Q: How can a binder cover an exposed patch of greasy and aromatic side chains while accommodating the charged groups around it? That is the problem posed by the strands and loops of this site on a DUF2188 domain-containing protein from a Thermoleophilaceae bacterium.

The target is: MKAQTTLIYFGGSDTDPVWVNGTPEDIGASIQEASRARELLNASSPRGLDVRINPERVTFIRAGKDVEVPE

The starting minibinder, of 90 residues, is: SNYSIADERLAMRAFKKMVKTGKDFAGLVPKKDAKTMKKIYKKLMKFVKENIDDVDSVSDEEMNEVGMAFVYSLSDKEFKILLKAAKAAQ

Predicted structure:
């Protein structure tokens, strides 16, 4: 089974993004909601690390490659 | 976990450096890990060949996408060894 991922940038396209589980649509909506709530966004990486993202630092997002999810 | 988001990003930078230079990082890890690092490099070159049409013209965005997919494909053992090389290459 493949699952969608998102690359979250904090600078230009030549900088290193953070890679998280979730569709760009869902992650984009979550960034907007976290910004409105003045909260950090909770997400996870495909390797299972918890990620806290400051929505005010995000410049743009892009689709990452789909990843194979067990079961 | 023995690693962080910063470690994932550092492994990603090591991927990019190996792709851009064409250099194996086996010399940057302990002797006991060198054989595995050579295996990781071979997997990297195969992965690049299968996913990037032209390394010299690949966009930053595609490089990030392919690099993250490559790092995800590594076993935990392979990731830890790549990370040792990446830290030594800093």
């Amino acid at each position: 089974m493949k699952a969608q991922t998102t690359l979250i940038y904090f600078g230009g396209s030549d900088t290193d993004p953070v890679w998280v589980n979730g569709t760009p649509e869902d992650i984009g909506a979550s960034i907007q909601e976290a910004s409105r709530a003045r909260e950090l966004l909770n997400a996870s990486s495909p390797r299972g690390l918890d990620v806290r993202i400051n929505p005010e630092r995000v410049t743009f997002i892009r689709a990452g490659k789909d990843v194979e999810v067990p079961e | 976990s023995n690693y962080s988001i910063a470690d994932e990003r550092l492994a990603m930078r090591a991927f990019k450096k190996m792709v851009k230079t064409g250099k194996d990082f086996a010399g940057l890890v302990p002797k006991k890990d060198a054989k595995t690092m050579k295996k990781i490099y071979k997997k990297l070159m195969k992965f690049v060949k299968e996913n990037i049409d032209d390394v010299d013209s690949v966009s930053d965005e595609e490089m990030n996408e392919v690099g993250m997919a490559f790092v995800y494909s590594l076993s935990d053992k392979e990731f830890k060894i790549l990370l040792k090389a990446a830290k030594a290459a800093q």

A: The structures and binding effects discussed here all come from prediction, not measurement. Each trial alters the parent sequence, meaning the best design so far. Residues belong to the binder unless marked as the target's.

Q: On helix 3, Glu65 touches target Lys65 and Met68 touches target Trp19. Does a variant with lysine in place of Glu65 and valine in place of Met68 lose affinity?

A: Yes, predicted affinity is lost, and no reliable binding arrangement emerges. Lysine may repel the target's lysine, or valine may be too short to reach the tryptophan.

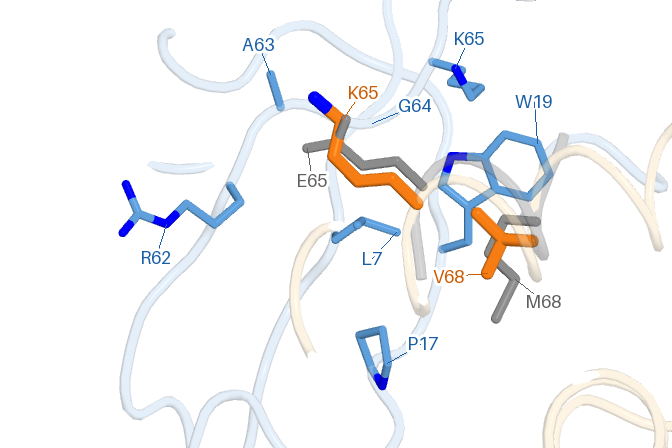
Lysine in place of Glu65 and valine in place of Met68 near target Trp19 and Lys65, with old side chains gray, new ones orange and target residues blue. The close-ups each come from a single predicted structure, whose polar contacts are dashed; the text follows the consensus of the predictions, so the two can differ.

Q: Glu61 hydrogen-bonds to target Ser13 and touches target Arg62, while Val71's backbone bonds to target Arg47. Would weaker binding be expected with tryptophan in place of Glu61 and asparagine in place of Val71?

A: No, comparable binding is expected, so the parent sequence stays. Trp61 lies against target Tyr9, Ser13, Phe60 and Arg62, perhaps trading a hydrogen bond for packing. Asn71 keeps the backbone bond.

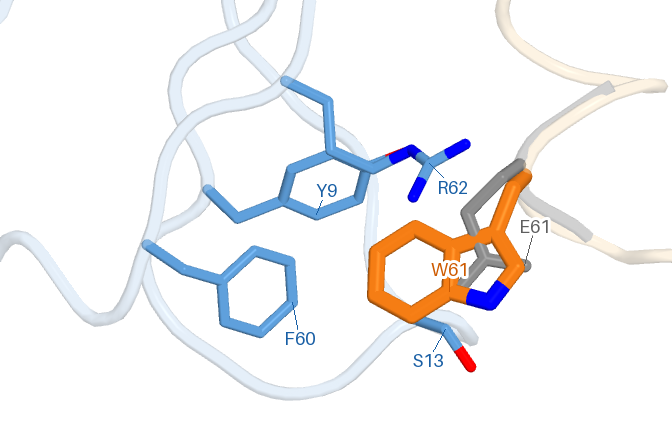
Tryptophan in place of Glu61, with target Tyr9, Ser13, Phe60 and Arg62.

Q: Does glutamate in place of both Met68 and Val71, which meet target Trp19 and Arg47 respectively, reduce affinity?

A: Yes, modelled affinity seems to decrease, and the binder's placement becomes uncertain. Burying a carboxylate against tryptophan is plausibly costly, though either change could be responsible.

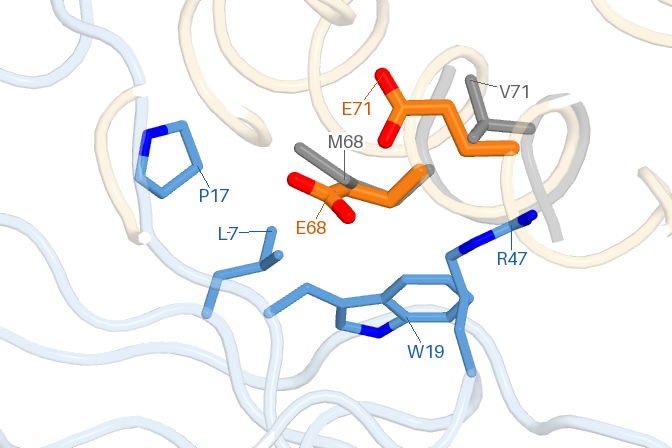
Glutamate in place of Met68 and Val71, with target Trp19 and Arg47.

Q: Arg9, on helix 1, bonds to the backbone of target Asp16; Glu65 and Val66 touch target Lys65. How is the favourability of binding affected by lysine in place of Arg9, leucine in place of Glu65 and isoleucine in place of Val66?

A: It is predicted to go down. There is no dependable complex to show which change hurts.

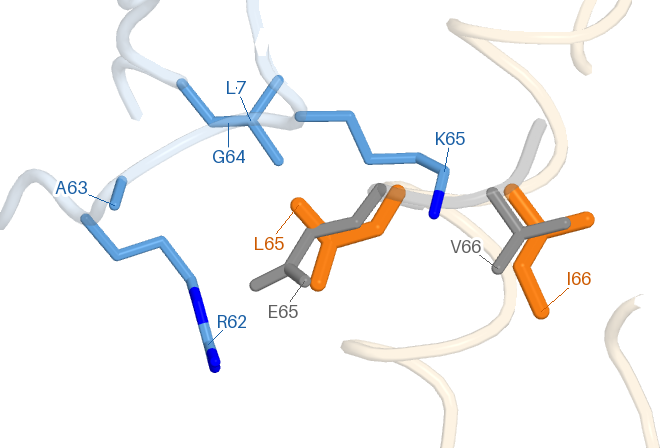
Leucine in place of Glu65 and isoleucine in place of Val66, with target Arg62 and Lys65.

Q: Met45, on helix 2, has no lasting target contact, Glu61 meets target Ser13 and Arg62, and Asn64 bonds to target Tyr9 beside target Pro17. Is affinity lost with leucine in place of Met45, glutamine in place of Glu61 and aspartate in place of Asn64?

A: No, the variant gains predicted affinity, and all three changes carry forward. Gln61 keeps its packing but loses the hydrogen bond to target Ser13. Asp64 retains both contacts, though near the like charge of target Asp16, and Arg9 now reaches target Val18. A carboxylate may accept the tyrosine's hydrogen bond more strongly, but no single change can be credited.

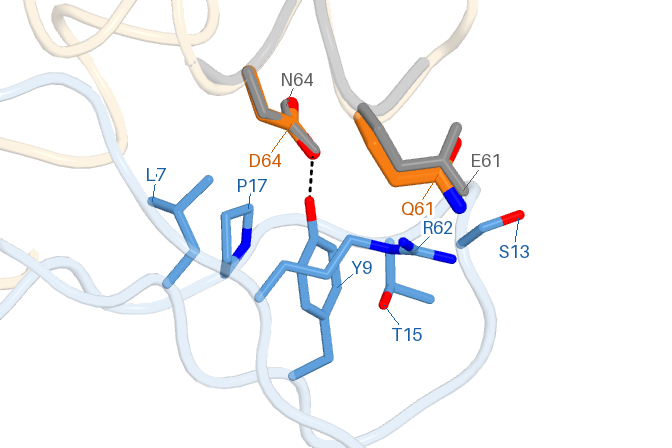
Aspartate in place of Asn64 and glutamine in place of Glu61, with target Tyr9, Ser13, Pro17 and Arg62.

Q: With Gln61 against target Ser13 and Arg62, and Asp64 bonded to target Tyr9, would weaker binding be expected from aspartate in place of Gln61 and tryptophan in place of Asp64?

A: Yes, far weaker binding is predicted, with no clear docking position. Tryptophan may crowd the site and forfeit the hydrogen bond, while aspartate shortens the reach of position 61.

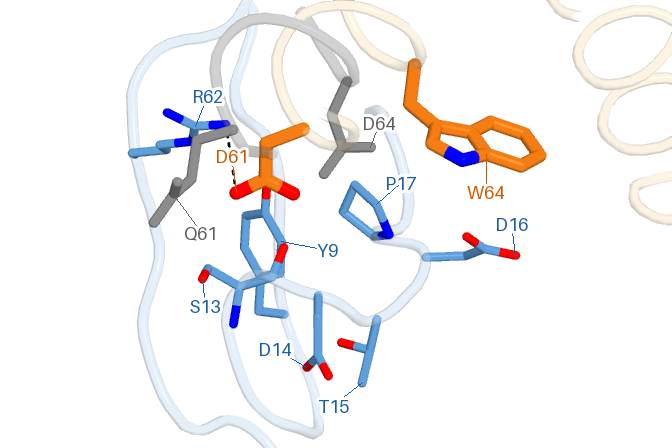
Aspartate in place of Gln61 and tryptophan in place of Asp64, with target Tyr9, Pro17 and Arg62.

Q: Arg13 forms a salt bridge with target Asp16, and Ala69 rests against target Lys65. Do tyrosine in place of Arg13 and isoleucine in place of Ala69 reduce affinity?

A: Yes, computed affinity seems to fall sharply, leaving no trustworthy arrangement. Losing the charge pair and adding branched bulk could each contribute.

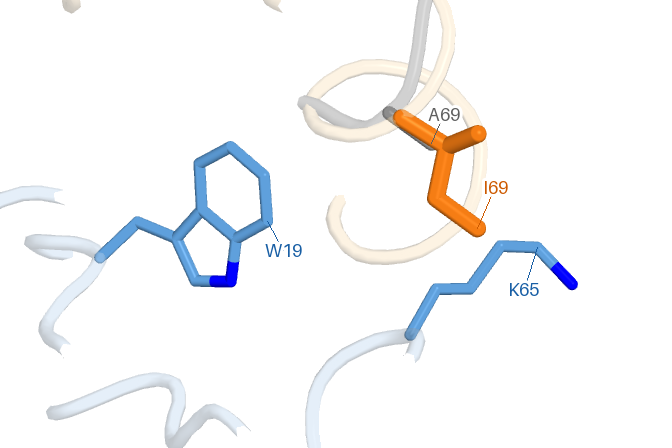
Isoleucine in place of Ala69, overlaid on the earlier pose, with target Trp19 and Lys65.

Q: How does binding favourability respond to arginine in place of Ala69, next to target Lys65, and lysine in place of Leu74, whose backbone bonds to target Arg47?

A: It is essentially unaffected in the prediction, and neither change is kept. The binder sits differently, however: Arg69 pairs with target Asp16, and Lys74's backbone bonds to target Arg52. This says little about whether arginine fits the original arrangement.

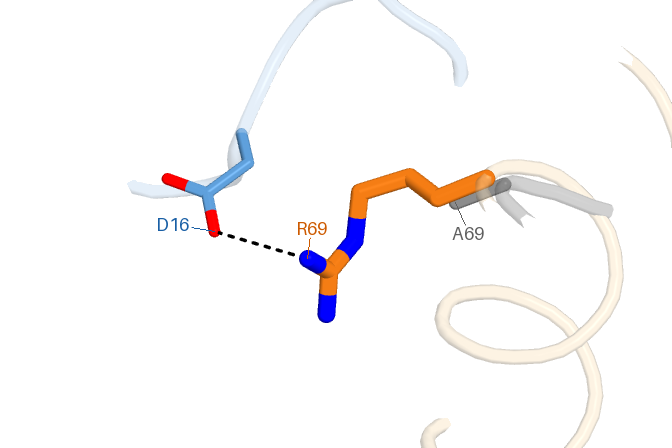
Arginine in place of Ala69 near target Asp16, with the old binder overlaid on the new pose.

Q: Tyr72 nestles among target Trp19, Pro46, Arg47 and Val67 and bonds to the backbone of target Glu68. Gln61 touches target Ser13 and Arg62. Is affinity lost with valine in place of Tyr72 and serine in place of Gln61?

A: Yes, a loss is predicted, and the geometry is unresolved. Both side chains shrink, and valine probably cannot fill the ring's space.

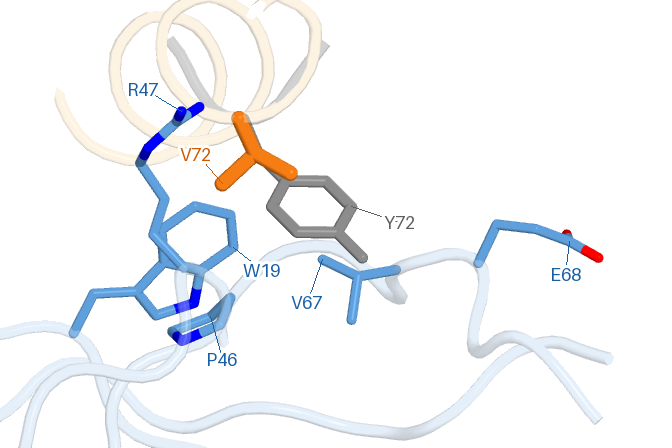
Valine in place of Tyr72, with target Trp19, Pro46, Arg47, Val67 and Glu68.

Q: Would weaker binding be expected from just phenylalanine in place of Met68, which leans on target Trp19?

A: No, better binding is predicted, and this becomes the parent sequence. Phe68 touches target Leu7 and Pro17 as well as the tryptophan. Its broad, rigid ring seems to cover this nonpolar patch well enough to outweigh lost helix 1 contacts, including Lys16's salt bridge to target Asp16.

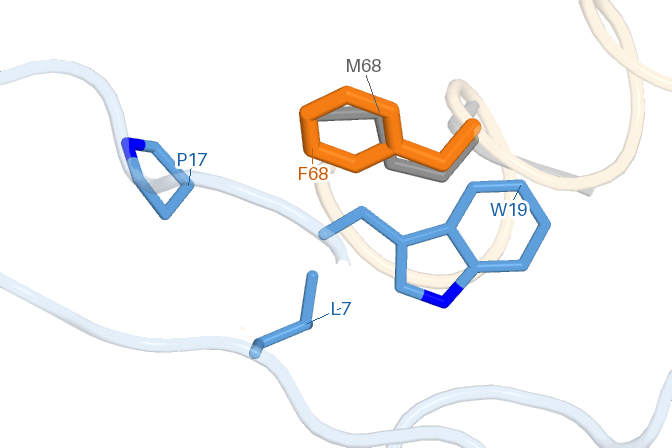
Phenylalanine in place of Met68, with target Leu7, Pro17 and Trp19.

Q: Target Arg47 has a hydrogen bond with Tyr3, packing from Tyr72 and a salt bridge with Asp76. Do tryptophan in place of Tyr3, alanine in place of Tyr72 and proline in place of Asp76 reduce affinity?

A: Yes, predicted affinity seems to decrease. Trp3 touches that arginine without a hydrogen bond, Ala72 reaches only target Trp19, and Pro76 makes no persistent contact. Leu74's backbone bond also disappears, suggesting a loosened hold on the arginine.

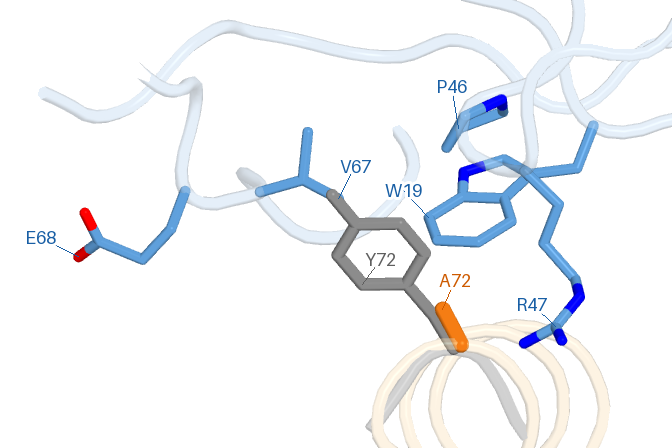
Alanine in place of Tyr72, with target Trp19, Pro46 and Arg47.

Q: Phe68 covers target Leu7, Pro17 and Trp19. How is the thermodynamic favourability of binding affected by arginine in place of Phe68?

A: It drops steeply in the prediction, with no convincing complex. Although arginine can stack on tryptophan, this greasy patch probably cannot repay the cost of stripping water from its charge.

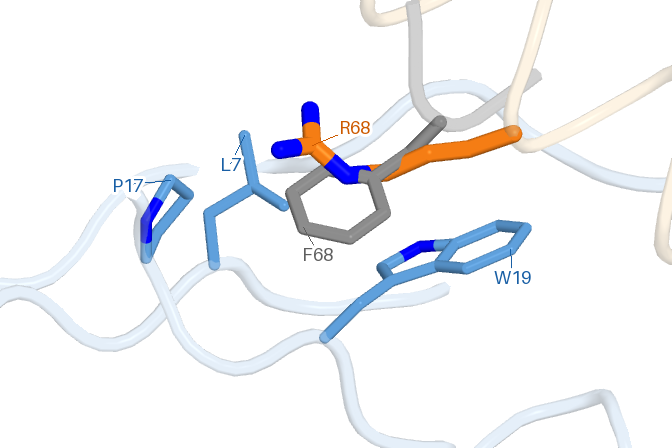
Arginine in place of Phe68, with target Leu7, Pro17 and Trp19.

Q: Asn51 grazes target Lys65, Tyr72 lies by target Trp19, and Asp76 pairs with target Arg47. Does the binder lose affinity with methionine in place of Asn51, tryptophan in place of Tyr72 and leucine in place of Asp76?

A: Yes, a large loss is computed, and the binder cannot be placed reliably. Removing both the tyrosine hydroxyl and the salt bridge may explain it.

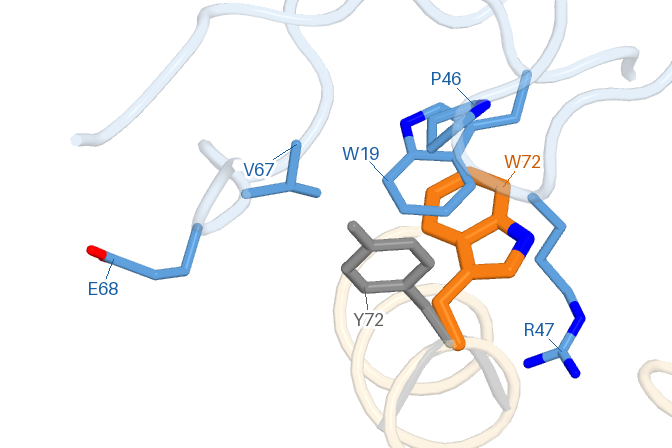
Tryptophan in place of Tyr72, overlaid on the earlier pose, with target Trp19, Arg47 and Glu68.

Q: Phe79, on helix 4, touches only target Arg47. Does glutamine in place of Phe79 reduce affinity?

A: Yes, modelled affinity seems to fall greatly, with no settled arrangement. The ring may brace the arginine, support the binder's own fold, or both.

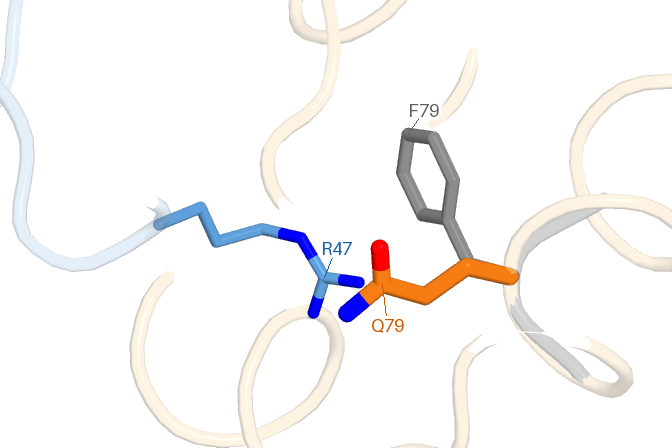
Glutamine in place of Phe79, overlaid on the earlier pose, with target Arg47.

Q: In the current parent sequence, Arg9 bonds to the backbone of target Asp16, while Glu65 touches target Leu7 and pairs with target Arg62. How is favourability affected by glutamine in place of Arg9 and tyrosine in place of Glu65?

A: It is predicted to rise greatly, and both changes carry forward. Gln9 bonds to the backbones of target Asp16 and Pro17, and Tyr65 lies along target Ala63, Gly64 and Lys65. Arg13 gains a bond to the backbone of target Asp14, and Ile5 reaches target Val18. An amide, able to donate and accept hydrogen bonds, may suit that exposed backbone, though this trial alone cannot separate the changes.

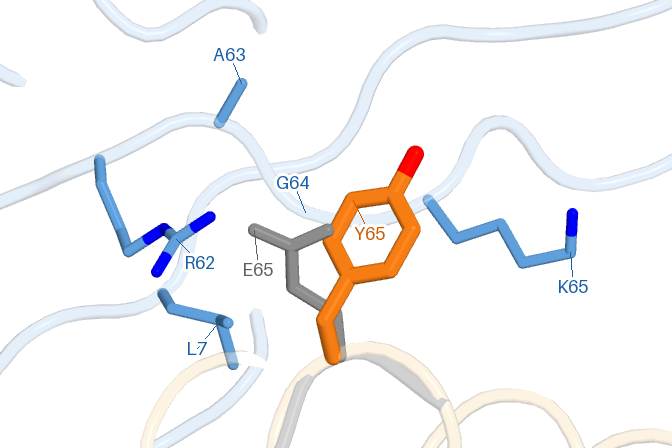
Tyrosine in place of Glu65, with target Arg62, Ala63, Gly64 and Lys65.

Q: Phe68 spans target Leu7, Pro17 and Trp19, and Phe79 meets target Arg47. Would weaker binding be expected with leucine in place of Phe68 and tryptophan in place of Phe79?

A: Yes, weaker binding is predicted. Trp79 still meets the arginine, but Leu68 touches only target Trp19, and Gln9 loses its bond to target Asp16. Poorer coverage of the patch is a plausible cause, despite new contacts elsewhere.

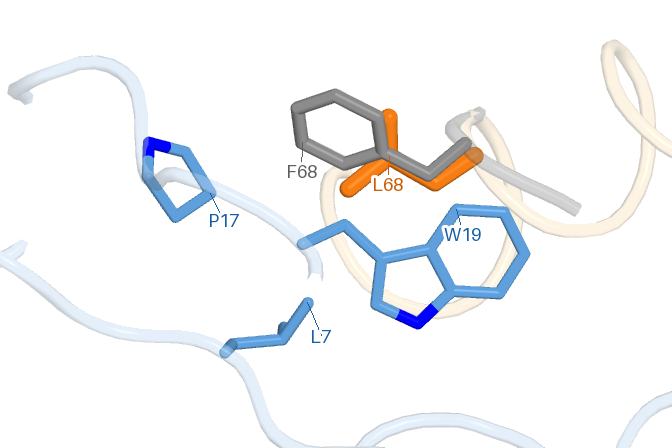
Leucine in place of Phe68, with target Leu7, Pro17 and Trp19.

Q: Tyr65 rests along target Ala63, Gly64 and Lys65. Does restoring glutamate in place of Tyr65 reduce affinity?

A: No, predicted affinity seems steady, and the parent sequence keeps tyrosine. Glu65 regains its salt bridge to target Arg62 and touches target Gly64 and Lys65. Since the ring appears dispensable, Gln9 probably supplies most of their joint gain.

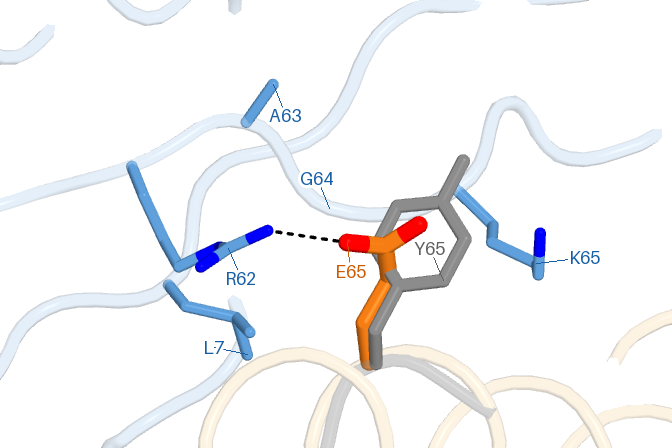
Glutamate in place of Tyr65, with target Arg62, Gly64 and Lys65.

Q: Gln9 bonds to target Asp16 and Pro17, Gln61 now touches target Tyr9 and Phe60, and Tyr65 lines target Ala63 through Lys65. What happens to favourability with isoleucine in place of Gln9, valine in place of Gln61 and histidine in place of Tyr65?

A: It is computed to fall sharply. Val61 still packs, and His65 adds a bond to the backbone of target Lys65. But Ile9's side chain cannot hydrogen-bond, and Arg13 loses its bond to target Asp14, so a weaker hold on that loop is the likely cost.

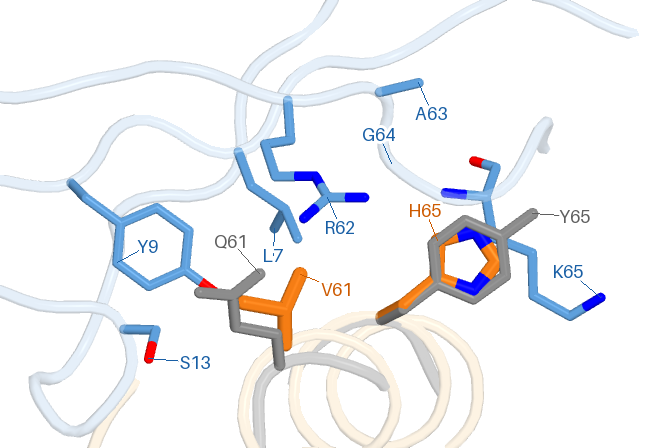
Histidine in place of Tyr65 and valine in place of Gln61, with target Tyr9, Arg62 and Lys65.

Q: Tyr72 still sits among target Trp19, Pro46, Arg47 and Val67, bonded to the backbone of target Glu68. Is affinity lost with only tryptophan in place of Tyr72?

A: Yes, predicted affinity is lost. Trp72 touches all those residues but lacks the hydrogen bond, and Gln9 and Arg13 lose bonds to the target backbone. The larger ring may nudge the binder out of register.

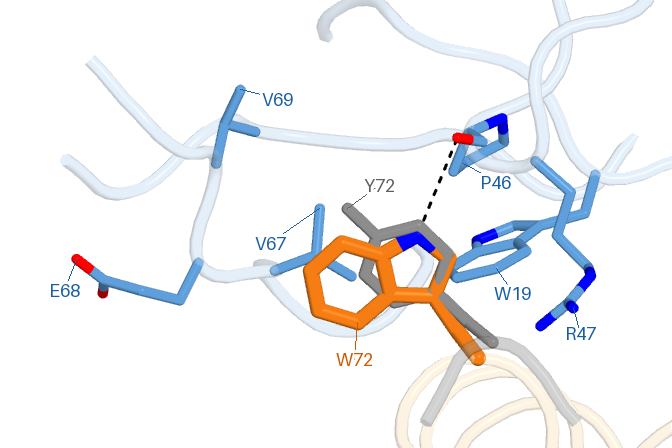
Tryptophan in place of Tyr72, with target Trp19, Pro46, Arg47, Val67 and Glu68.

Q: Which design comes out best overall?

A: The one carrying Gln9, Leu45, Gln61, Asp64, Tyr65 and Phe68. It is predicted to bind far better than the starting design, with a confidently modelled interface.

Its sequence is: SNYSIADEQLAMRAFKKMVKTGKDFAGLVPKKDAKTMKKIYKKLLKFVKENIDDVDSVSDQEMDYVGFAFVYSLSDKEFKILLKAAKAAQ

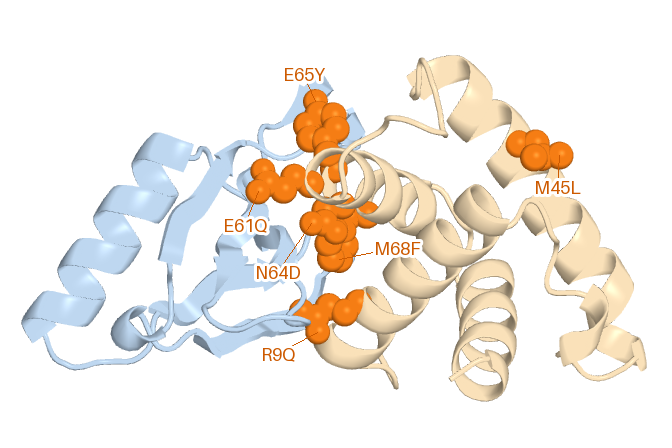
The final complex, with the target pale blue, the binder pale orange and side chains that differ from the start as orange spheres.

Q: What does this target want from a binder?

A: The predictions favour two aromatics on helix 3: phenylalanine at 68 over target Leu7, Pro17 and Trp19, and tyrosine at 72, combining packing with a bond to the target backbone. Around them, they favour glutamine at 9 for the backbone of target Asp16 and Pro17, and phenylalanine at 79 against target Arg47. The salt bridges from Arg13 and Asp76 and a small hydrogen-bond acceptor at 64 also look useful, though that evidence comes from combined changes.

Position 65 accepts tyrosine or glutamate, and position 61 shows some latitude. The predictions argue against charged or smaller aliphatic side chains at 68, shrinking or enlarging Tyr72, and giving up the ring at 79 for a polar amide.